The target is a nucleotidyltransferase from Burkholderiales.

Target sequence: MTSTTLDNLVRIGKLKSQPPSRGEFESLLNLARTLLVTVTDSKGMATESQFVLAYDAAHAASRAALRAFGYRSEDRYLVFQCLEHTIGWPPEKWRILDTCHRRRNAAEYEGNVDLPASLTAELVGLTAELIDSASGLDHMLPSD

Starting minibinder sequence: GEREELIAIIQQFISISEVRLANHLESRVAAVGSFGAYIREIEKEIRDTIEDIEHLERHLAKAKAA

In silico complex, binder last:
């Protein structure tokens, strides 16, 4: 199934069309799962590090969702914005990830970022939900 | 139909990008005195966002003219 919105984004050069790859889809989801497990299983990891890893997991899962639909993007913002059209997330959910992108950059470059623990916990929960939803797209991939 | 959908999508993404630009400009002002690498990253984000808006505006003009 191809979304009209996603096709229009290809027409204006924001997305690229690329046939789905089961291997790539699985690799992106496995990366996302590994990053999230690292966050949830680690004792003593700084909140900022948990945030960066959870964000990277969310990004990998969002890319997996696009790849399942036969598209790709190198634009970090666009992969989250497209969640409305890949897994049906409303704007209020994917916008949280846009906000987290800006906070992630501050956390990585300055190292002294006041990240509320509640924001990190919210991101971890959203990322778990995102991975679960993207996993449900498995039926769209070509057979091995 | 299809032209109206394309115009609406482009307008939506212009609006999204304008908010993003405003946020990056706020971050740039707040970063006065920060490390140069961080400032350069914010400035790159600003340039990229402006380029996105210009790209989208070109496509909007084409879609409206068709």
């Amino acid at each position: 199934m191809t979304s009209t919105t996603l096709d229009n984004l290809v027409r204006i050069g924001k997305l690229k069309s690329q046939p789905p790859s089961r291997g790539e889809f699985e690799s992106l989801l496995n990366l996302a799962r590994t990053l999230l497990v690292t966050v949830t299983d680690s004792k003593g990891m700084a909140t900022e590090s948990q945030f960066v890893l959870a964000y990277d997991a969310a990004h990998a899962a969002s890319r997996a969702a696009l790849r399942a639909f036969g598209y790709r993007s190198e634009d970090r913002y666009l992969v989250f914005q497209c969640l409305e059209h890949t897994i049906g997330w409303p704007p209020e959910k994917w916008r949280i990830l846009d906000t987290c992108h800006r906070r992630r950059n501050a956390a990585e470059y300055e190292g002294n970022v006041d990240l509320p623990a509640s924001l990190t916990a919210e991101l971890v929960g959203l990322t778990a939900e995102l991975i679960d939803s993207a996993s449900g797209l498995d039926h769209m991939l070509p057979s091995d | 139909g299809e032209r109206e959908e394309l115009i609406a999508i482009i307008q939506q993404f212009i609006s999204i990008s304008e908010v993003r630009l405003a946020n990056h400009l706020e971050s740039r002002v707040a970063a006065v005195g920060s490390f140069g690498a961080y400032i350069r990253e914010i400035e790159k984000e600003i340039r990229d966002t402006i380029e996105d808006i210009e790209h989208l505006e070109r496509h909007l003009a084409k879609a409206k003219a068709a």

All structures and binding effects described here are predicted by computation, and none is an experimental measurement.

The first design changes R to I at position 20 of the binder, and predicted affinity falls. In the starting sequence, R20 sits on the first helix and lies against the target's Y77. With isoleucine there, the binder cannot be placed on the target with confidence, so its new contacts are unknown. A short, branched hydrocarbon may lack the reach or the polar tip that this site needs. The starting design remains the parent sequence, on which the next substitution is made.

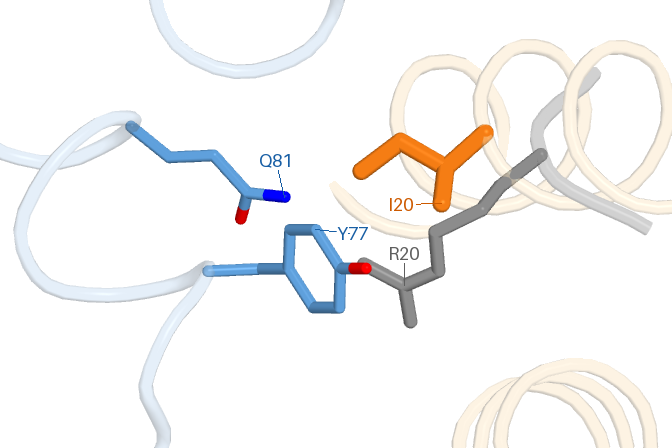
R to I at position 20, with the old side chain in gray, the new one in orange and the target's Y77 and Q81 in blue. In every panel, a dashed line is a polar contact in that particular model; the description keeps to bonds found in a majority of the models.

Changing D to M at position 52, on the second helix, is predicted to be harmful. The binder's D52 forms a salt bridge with the target's K14, although it also lies near the like charge of the target's D75. Methionine removes both the attraction and the repulsion, and no reliable model of the complex results. The salt bridge is plausibly worth more than the repulsion costs, and D52 stays.

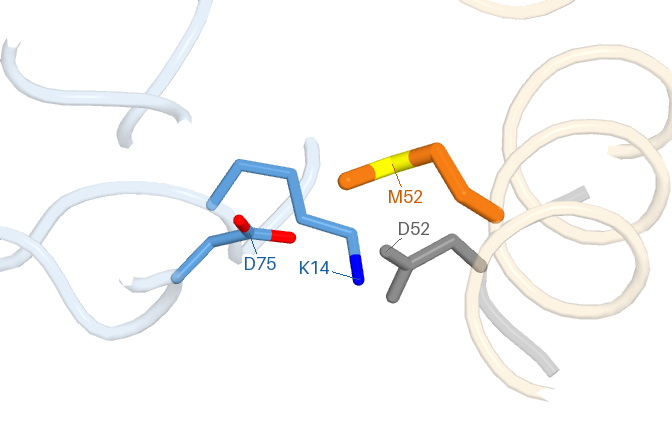
D to M at position 52, shown with the target's K14 and D75.

With E to Y at position 41, predicted affinity is essentially unchanged. E41, on the binder's second helix, rests against the target's Y109 and hydrogen bonds to it. Tyrosine touches both Y109 and N105 of the target and bonds to N105 instead. Elsewhere, binder I9 gains contact with target L9, while hydrogen bonds disappear from binder H24 to target Y77 and from binder E45 to target H101 and N105. Gains and losses may cancel, and the substitution is not kept.

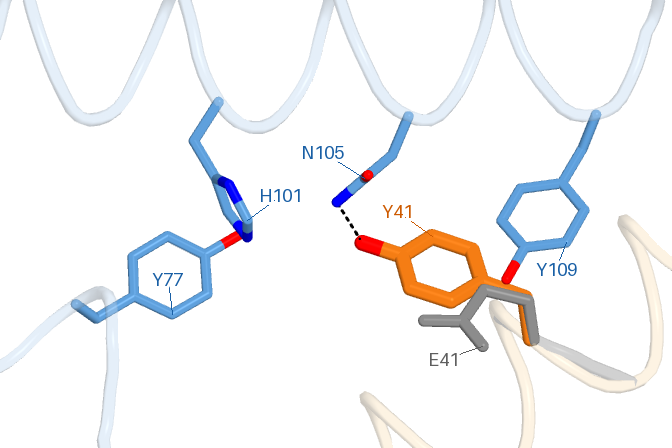
E to Y at position 41, among the target's Y77, H101, N105 and Y109.

Substituting E to V at position 41 is predicted to be harmless. Valine gives up the hydrogen bond to the target's Y109 but still sits against that ring, and it also meets the target's N105. This suggests that neither the bond nor the negative charge is essential here. With nothing gained, the parent sequence keeps E41.

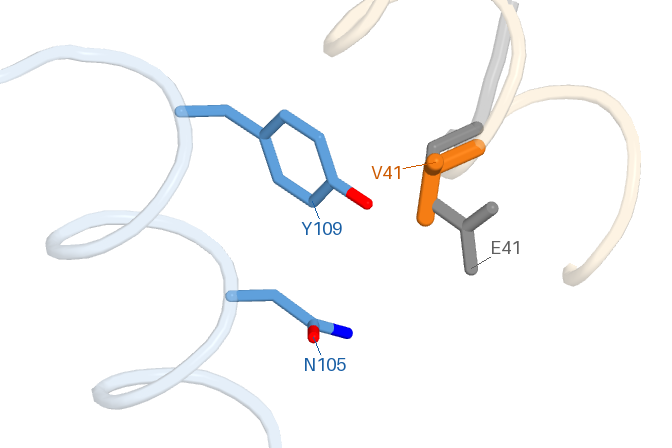
E to V at position 41, beside the target's N105 and Y109.

The design with H to M at position 59 is expected to be a weaker binder. H59, toward the end of the binder's second helix, contacts the target's I12 and hydrogen bonds to its backbone. Methionine could offer a nonpolar surface, but its side chain cannot donate a hydrogen bond. That difference, or the loss of the ring's shape, may matter, though the modelled complex is too uncertain to say. H59 is retained.

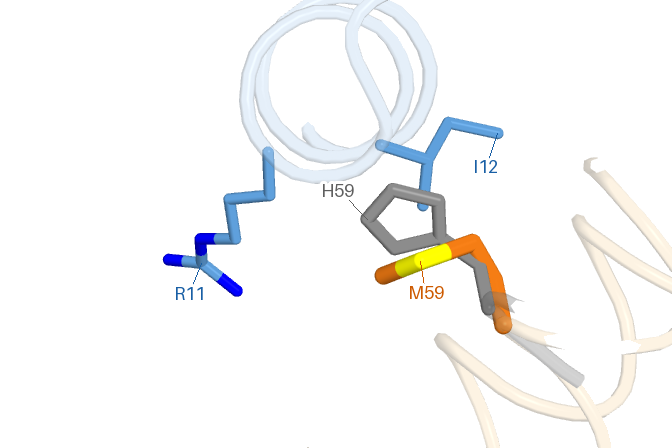
H to M at position 59, near the target's R11 and I12.

When I changes to D at position 9, predicted affinity rises sharply. The isoleucine, on the binder's first helix, simply leans on the target's T5. Aspartate keeps that contact and adds hydrogen bonds to the target's T5 and N8, helical residues whose hydroxyl and amide groups are natural partners for a carboxylate. A polar side chain seems to suit this patch better than a hydrocarbon does.

Other contacts shift too, and may contribute. The binder's F13 leaves the target's L78 and gains its T5 and I12, and binder R20 forms a salt bridge with target D98. Hydrogen bonds from binder H24 to target Y77 and from binder E45 to target H101 are lost. The D9 design becomes the parent sequence.

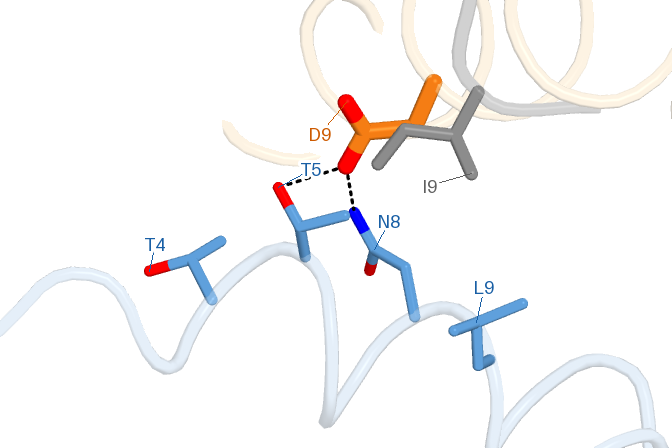
I to D at position 9, with the target's T4, T5, N8 and L9.

Changing N to I at position 23 is predicted to be very harmful. Both side chains lie against the target's R102 from the binder's first helix, so the local contact does not explain the drop. Farther away, binder E45 loses a hydrogen bond to target Y77, and binder D52 comes close to the like charge of target D75. These shifts may play a part, as may a poor match between a branched hydrocarbon and a charged neighbor. N23 stays.

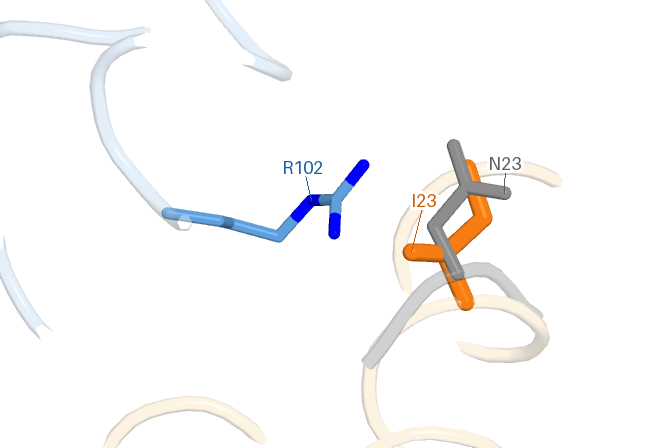
N to I at position 23, next to the target's R102.

The substitution N to Q at position 23 leaves predicted affinity about where it was. Glutamine preserves the amide and the contact with the target's R102, and it adds a hydrogen bond to that residue. Taken with the isoleucine result, this suggests that polar character matters here more than an extra bond does. The parent sequence is unchanged.

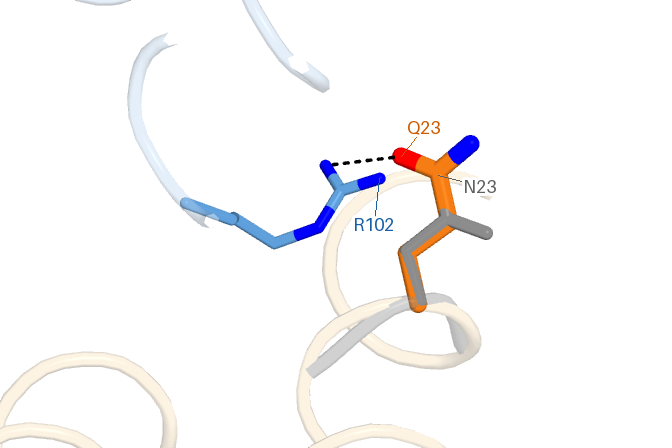
N to Q at position 23, with the target's R102.

With D to E at position 9, predicted affinity falls steeply. Glutamate has the same charge as aspartate, touches the target's T5 as before and still hydrogen bonds to its T5 and N8, so the contacts do not account for the loss. One possibility is that the longer, more flexible side chain makes those bonds only at a cost in strain or freedom of movement. Even a conservative substitution can matter greatly, and D9 is kept.

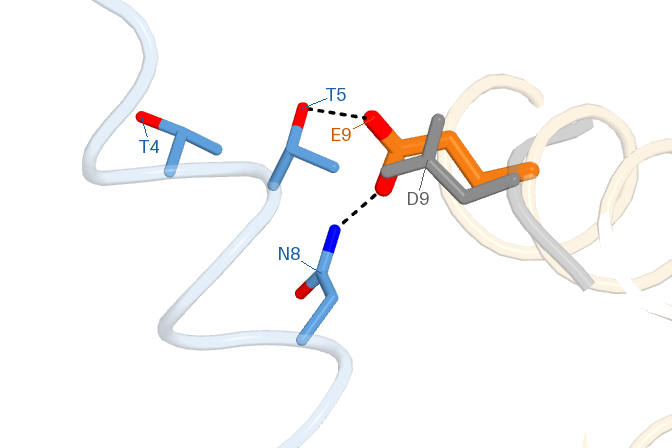
D to E at position 9, alongside the target's T4, T5 and N8.

The design carrying I to V at position 16 is expected to be a weaker binder. I16, on the binder's first helix, nestles against the target's Q81 and W94. Valine reaches the same residues, while the binder's F13 trades contact with target I12 for target Q81. Being a carbon smaller, valine probably fills the space beside the tryptophan less completely. The parent sequence retains isoleucine.

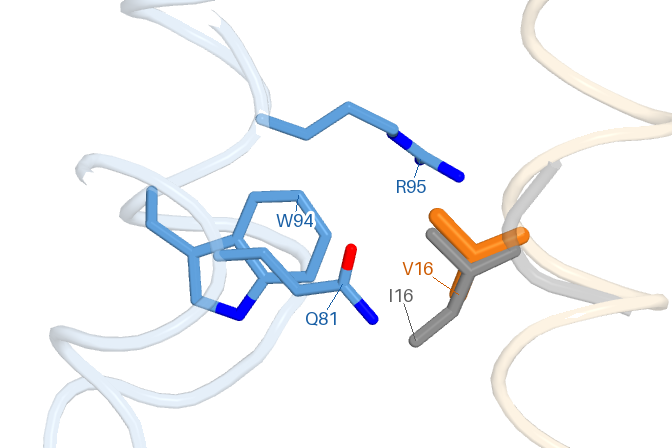
I to V at position 16, shown with the target's Q81, W94 and R95.

Changing L to Y at position 56 is predicted to be helpful. In the parent sequence, this leucine on the second helix only grazes the target's I12. Tyrosine settles against both I12 and K14 of the target, and its broad ring is likely a good match for the isoleucine and the hydrocarbon stem of the lysine. The binder's R20 also gains hydrogen bonds to target Q81 and the backbone of target Y77, although binder D52 moves near the like-charged target D75. Y56 is carried forward with D9 in the new parent sequence.

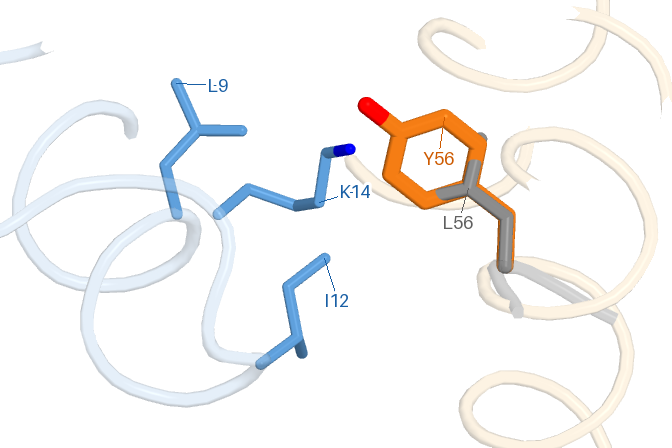
L to Y at position 56, with the target's L9, I12 and K14.

The substitution S to M at position 34, in the loop between the binder's helices, is predicted to be neutral. Serine makes only glancing contact with the target's E110, whereas methionine lies against it. A nonpolar side chain probably earns little from touching a charged one, and S34 remains.

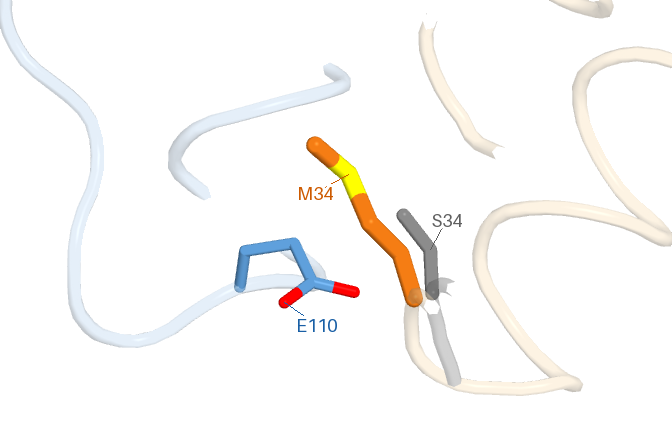
S to M at position 34, beside the target's E110.

Predicted affinity holds steady with E to D at position 2. Near the start of the binder's first helix, E2 just brushes the target's R11, and the shorter aspartate has no consistent contact with the target. So marginal an interaction apparently costs little to lose, even between opposite charges. The substitution is not adopted.

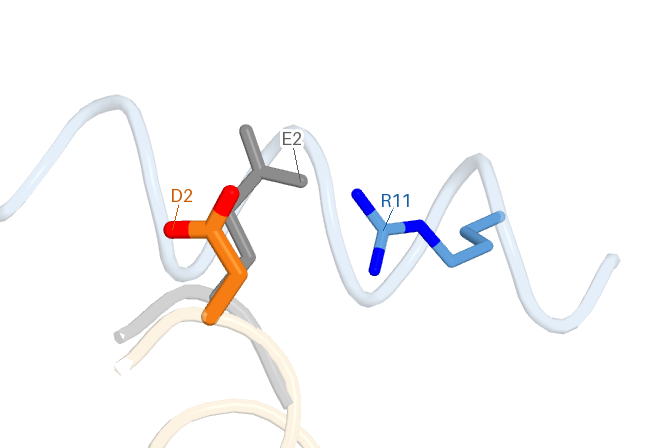
E to D at position 2, shown with the target's R11.

The design with E to K at position 41 is expected to bind about as well as the parent sequence. In that parent, E41 touches the target's Y109 without a hydrogen bond. Lysine keeps the contact and extends to the target's N105. Since the charge can be reversed with little effect, the contact probably relies on the side chain's carbon atoms. E41 stays in place.

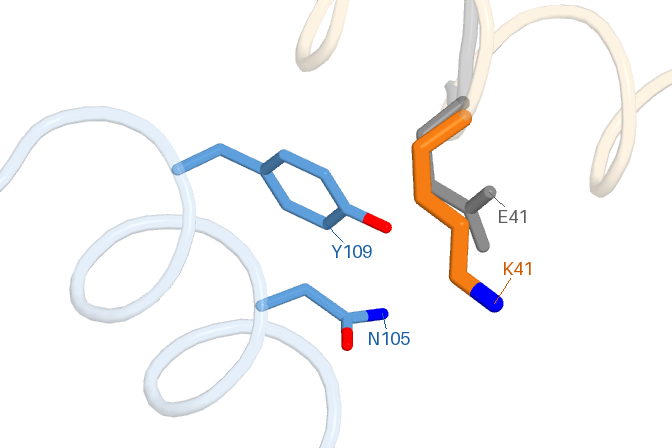
E to K at position 41, near the target's N105 and Y109.

Changing E to D at position 45 is predicted to be harmless. From the binder's second helix, E45 hydrogen bonds to the target's Y77 and N105. Aspartate holds only the bond to Y77, while the binder's Y38 picks up contact with N105. Either the lost bond is minor or the new contact makes up for it, and the parent sequence keeps glutamate.

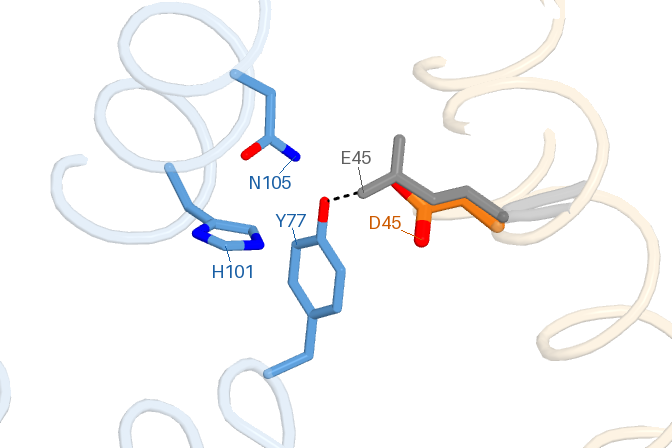
E to D at position 45, among the target's Y77, H101 and N105.

With V to L at position 19, predicted affinity hardly moves. Either side chain reaches from the binder's first helix to rest on the target's R95, and binder Y38 again gains contact with target N105. The larger leucine finds no new partner, which may be why it adds nothing. V19 is retained.

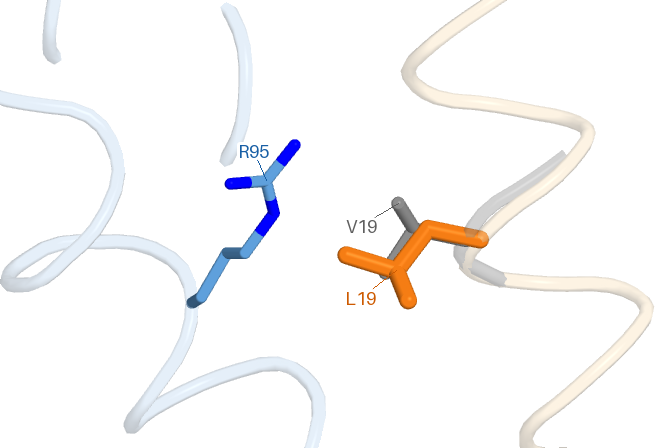
V to L at position 19, next to the target's R95.

The substitution E to V at position 41, now made alongside D9 and Y56, is again predicted to be neutral. Valine touches the target's Y109 just as glutamate does, so the tolerance seen in the starting design persists. It is not carried forward.

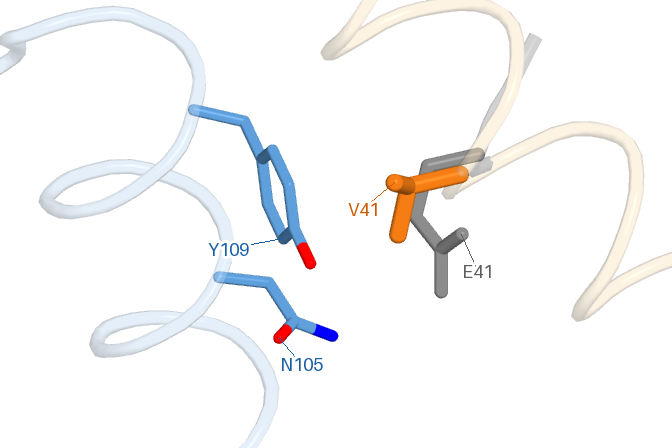
E to V at position 41, with the target's N105 and Y109.

Changing E to R at position 41 makes no appreciable difference to predicted affinity. Arginine takes over glutamate's contact with the target's Y109, and the binder's Y38 gains contact with the target's N105. Every side chain tried here reaches Y109, which suggests that the contact demands no particular size or charge. The parent sequence stands.

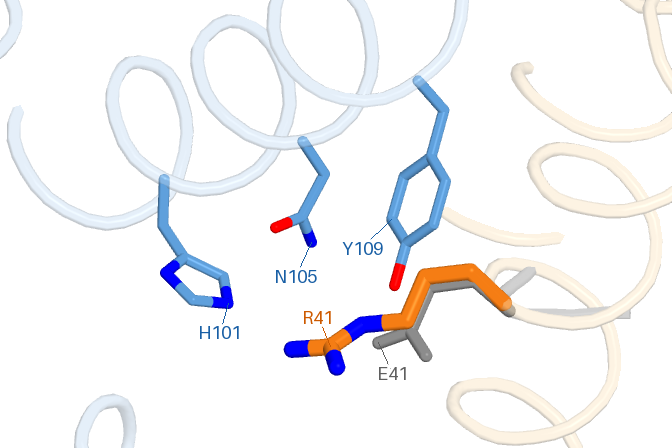
E to R at position 41, alongside the target's H101, N105 and Y109.

The best design overall combines I to D at position 9 with L to Y at position 56. It is expected to be a much stronger binder than the starting design, and its interface is modelled with confidence.

Final sequence: GEREELIADIQQFISISEVRLANHLESRVAAVGSFGAYIREIEKEIRDTIEDIEHYERHLAKAKAA

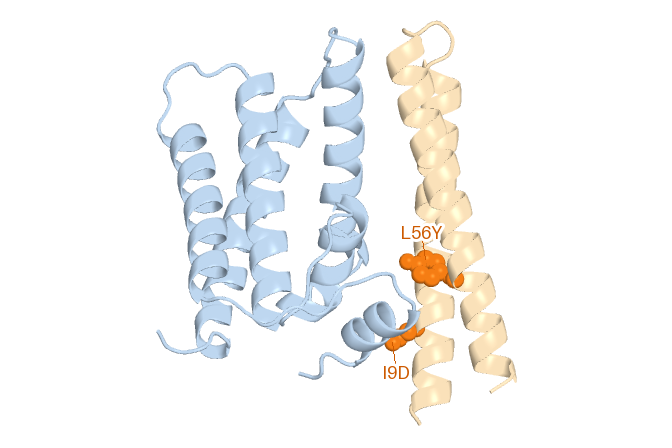
The whole final complex, with the target in pale blue, the binder in pale orange and the substituted D9 and Y56 as orange spheres.

On the binder's first helix, the predictions favor a short carboxylate at position 9, facing the target's T5 and N8. Aspartate is strongly preferred there to both isoleucine and glutamate. Nonpolar contacts follow, with binder I10 and F13 against target I12 and F13 also on target T5 and L9, though neither position was varied. Position 16 favors the bulk of isoleucine against the target's Q81 and W94. Position 20 favors arginine, which reaches the target's Y77, Q81 and D98, and position 23 favors an amide, either asparagine or glutamine, beside the target's R102.

On the second helix, the predictions favor aspartate at position 52 to pair with the target's K14, tyrosine at position 56 to cover its I12 and K14, and histidine at position 59 against its I12. Position 41 accepts acidic, basic, aromatic and small nonpolar side chains, and the substitutions tried at positions 2, 19, 34 and 45 make little predicted difference.

The changes to avoid, according to these predictions, are lengthening the acid at position 9, shrinking the side chain at position 16, and exchanging the polar residues at positions 20, 23, 52 and 59 for nonpolar ones like those tried here.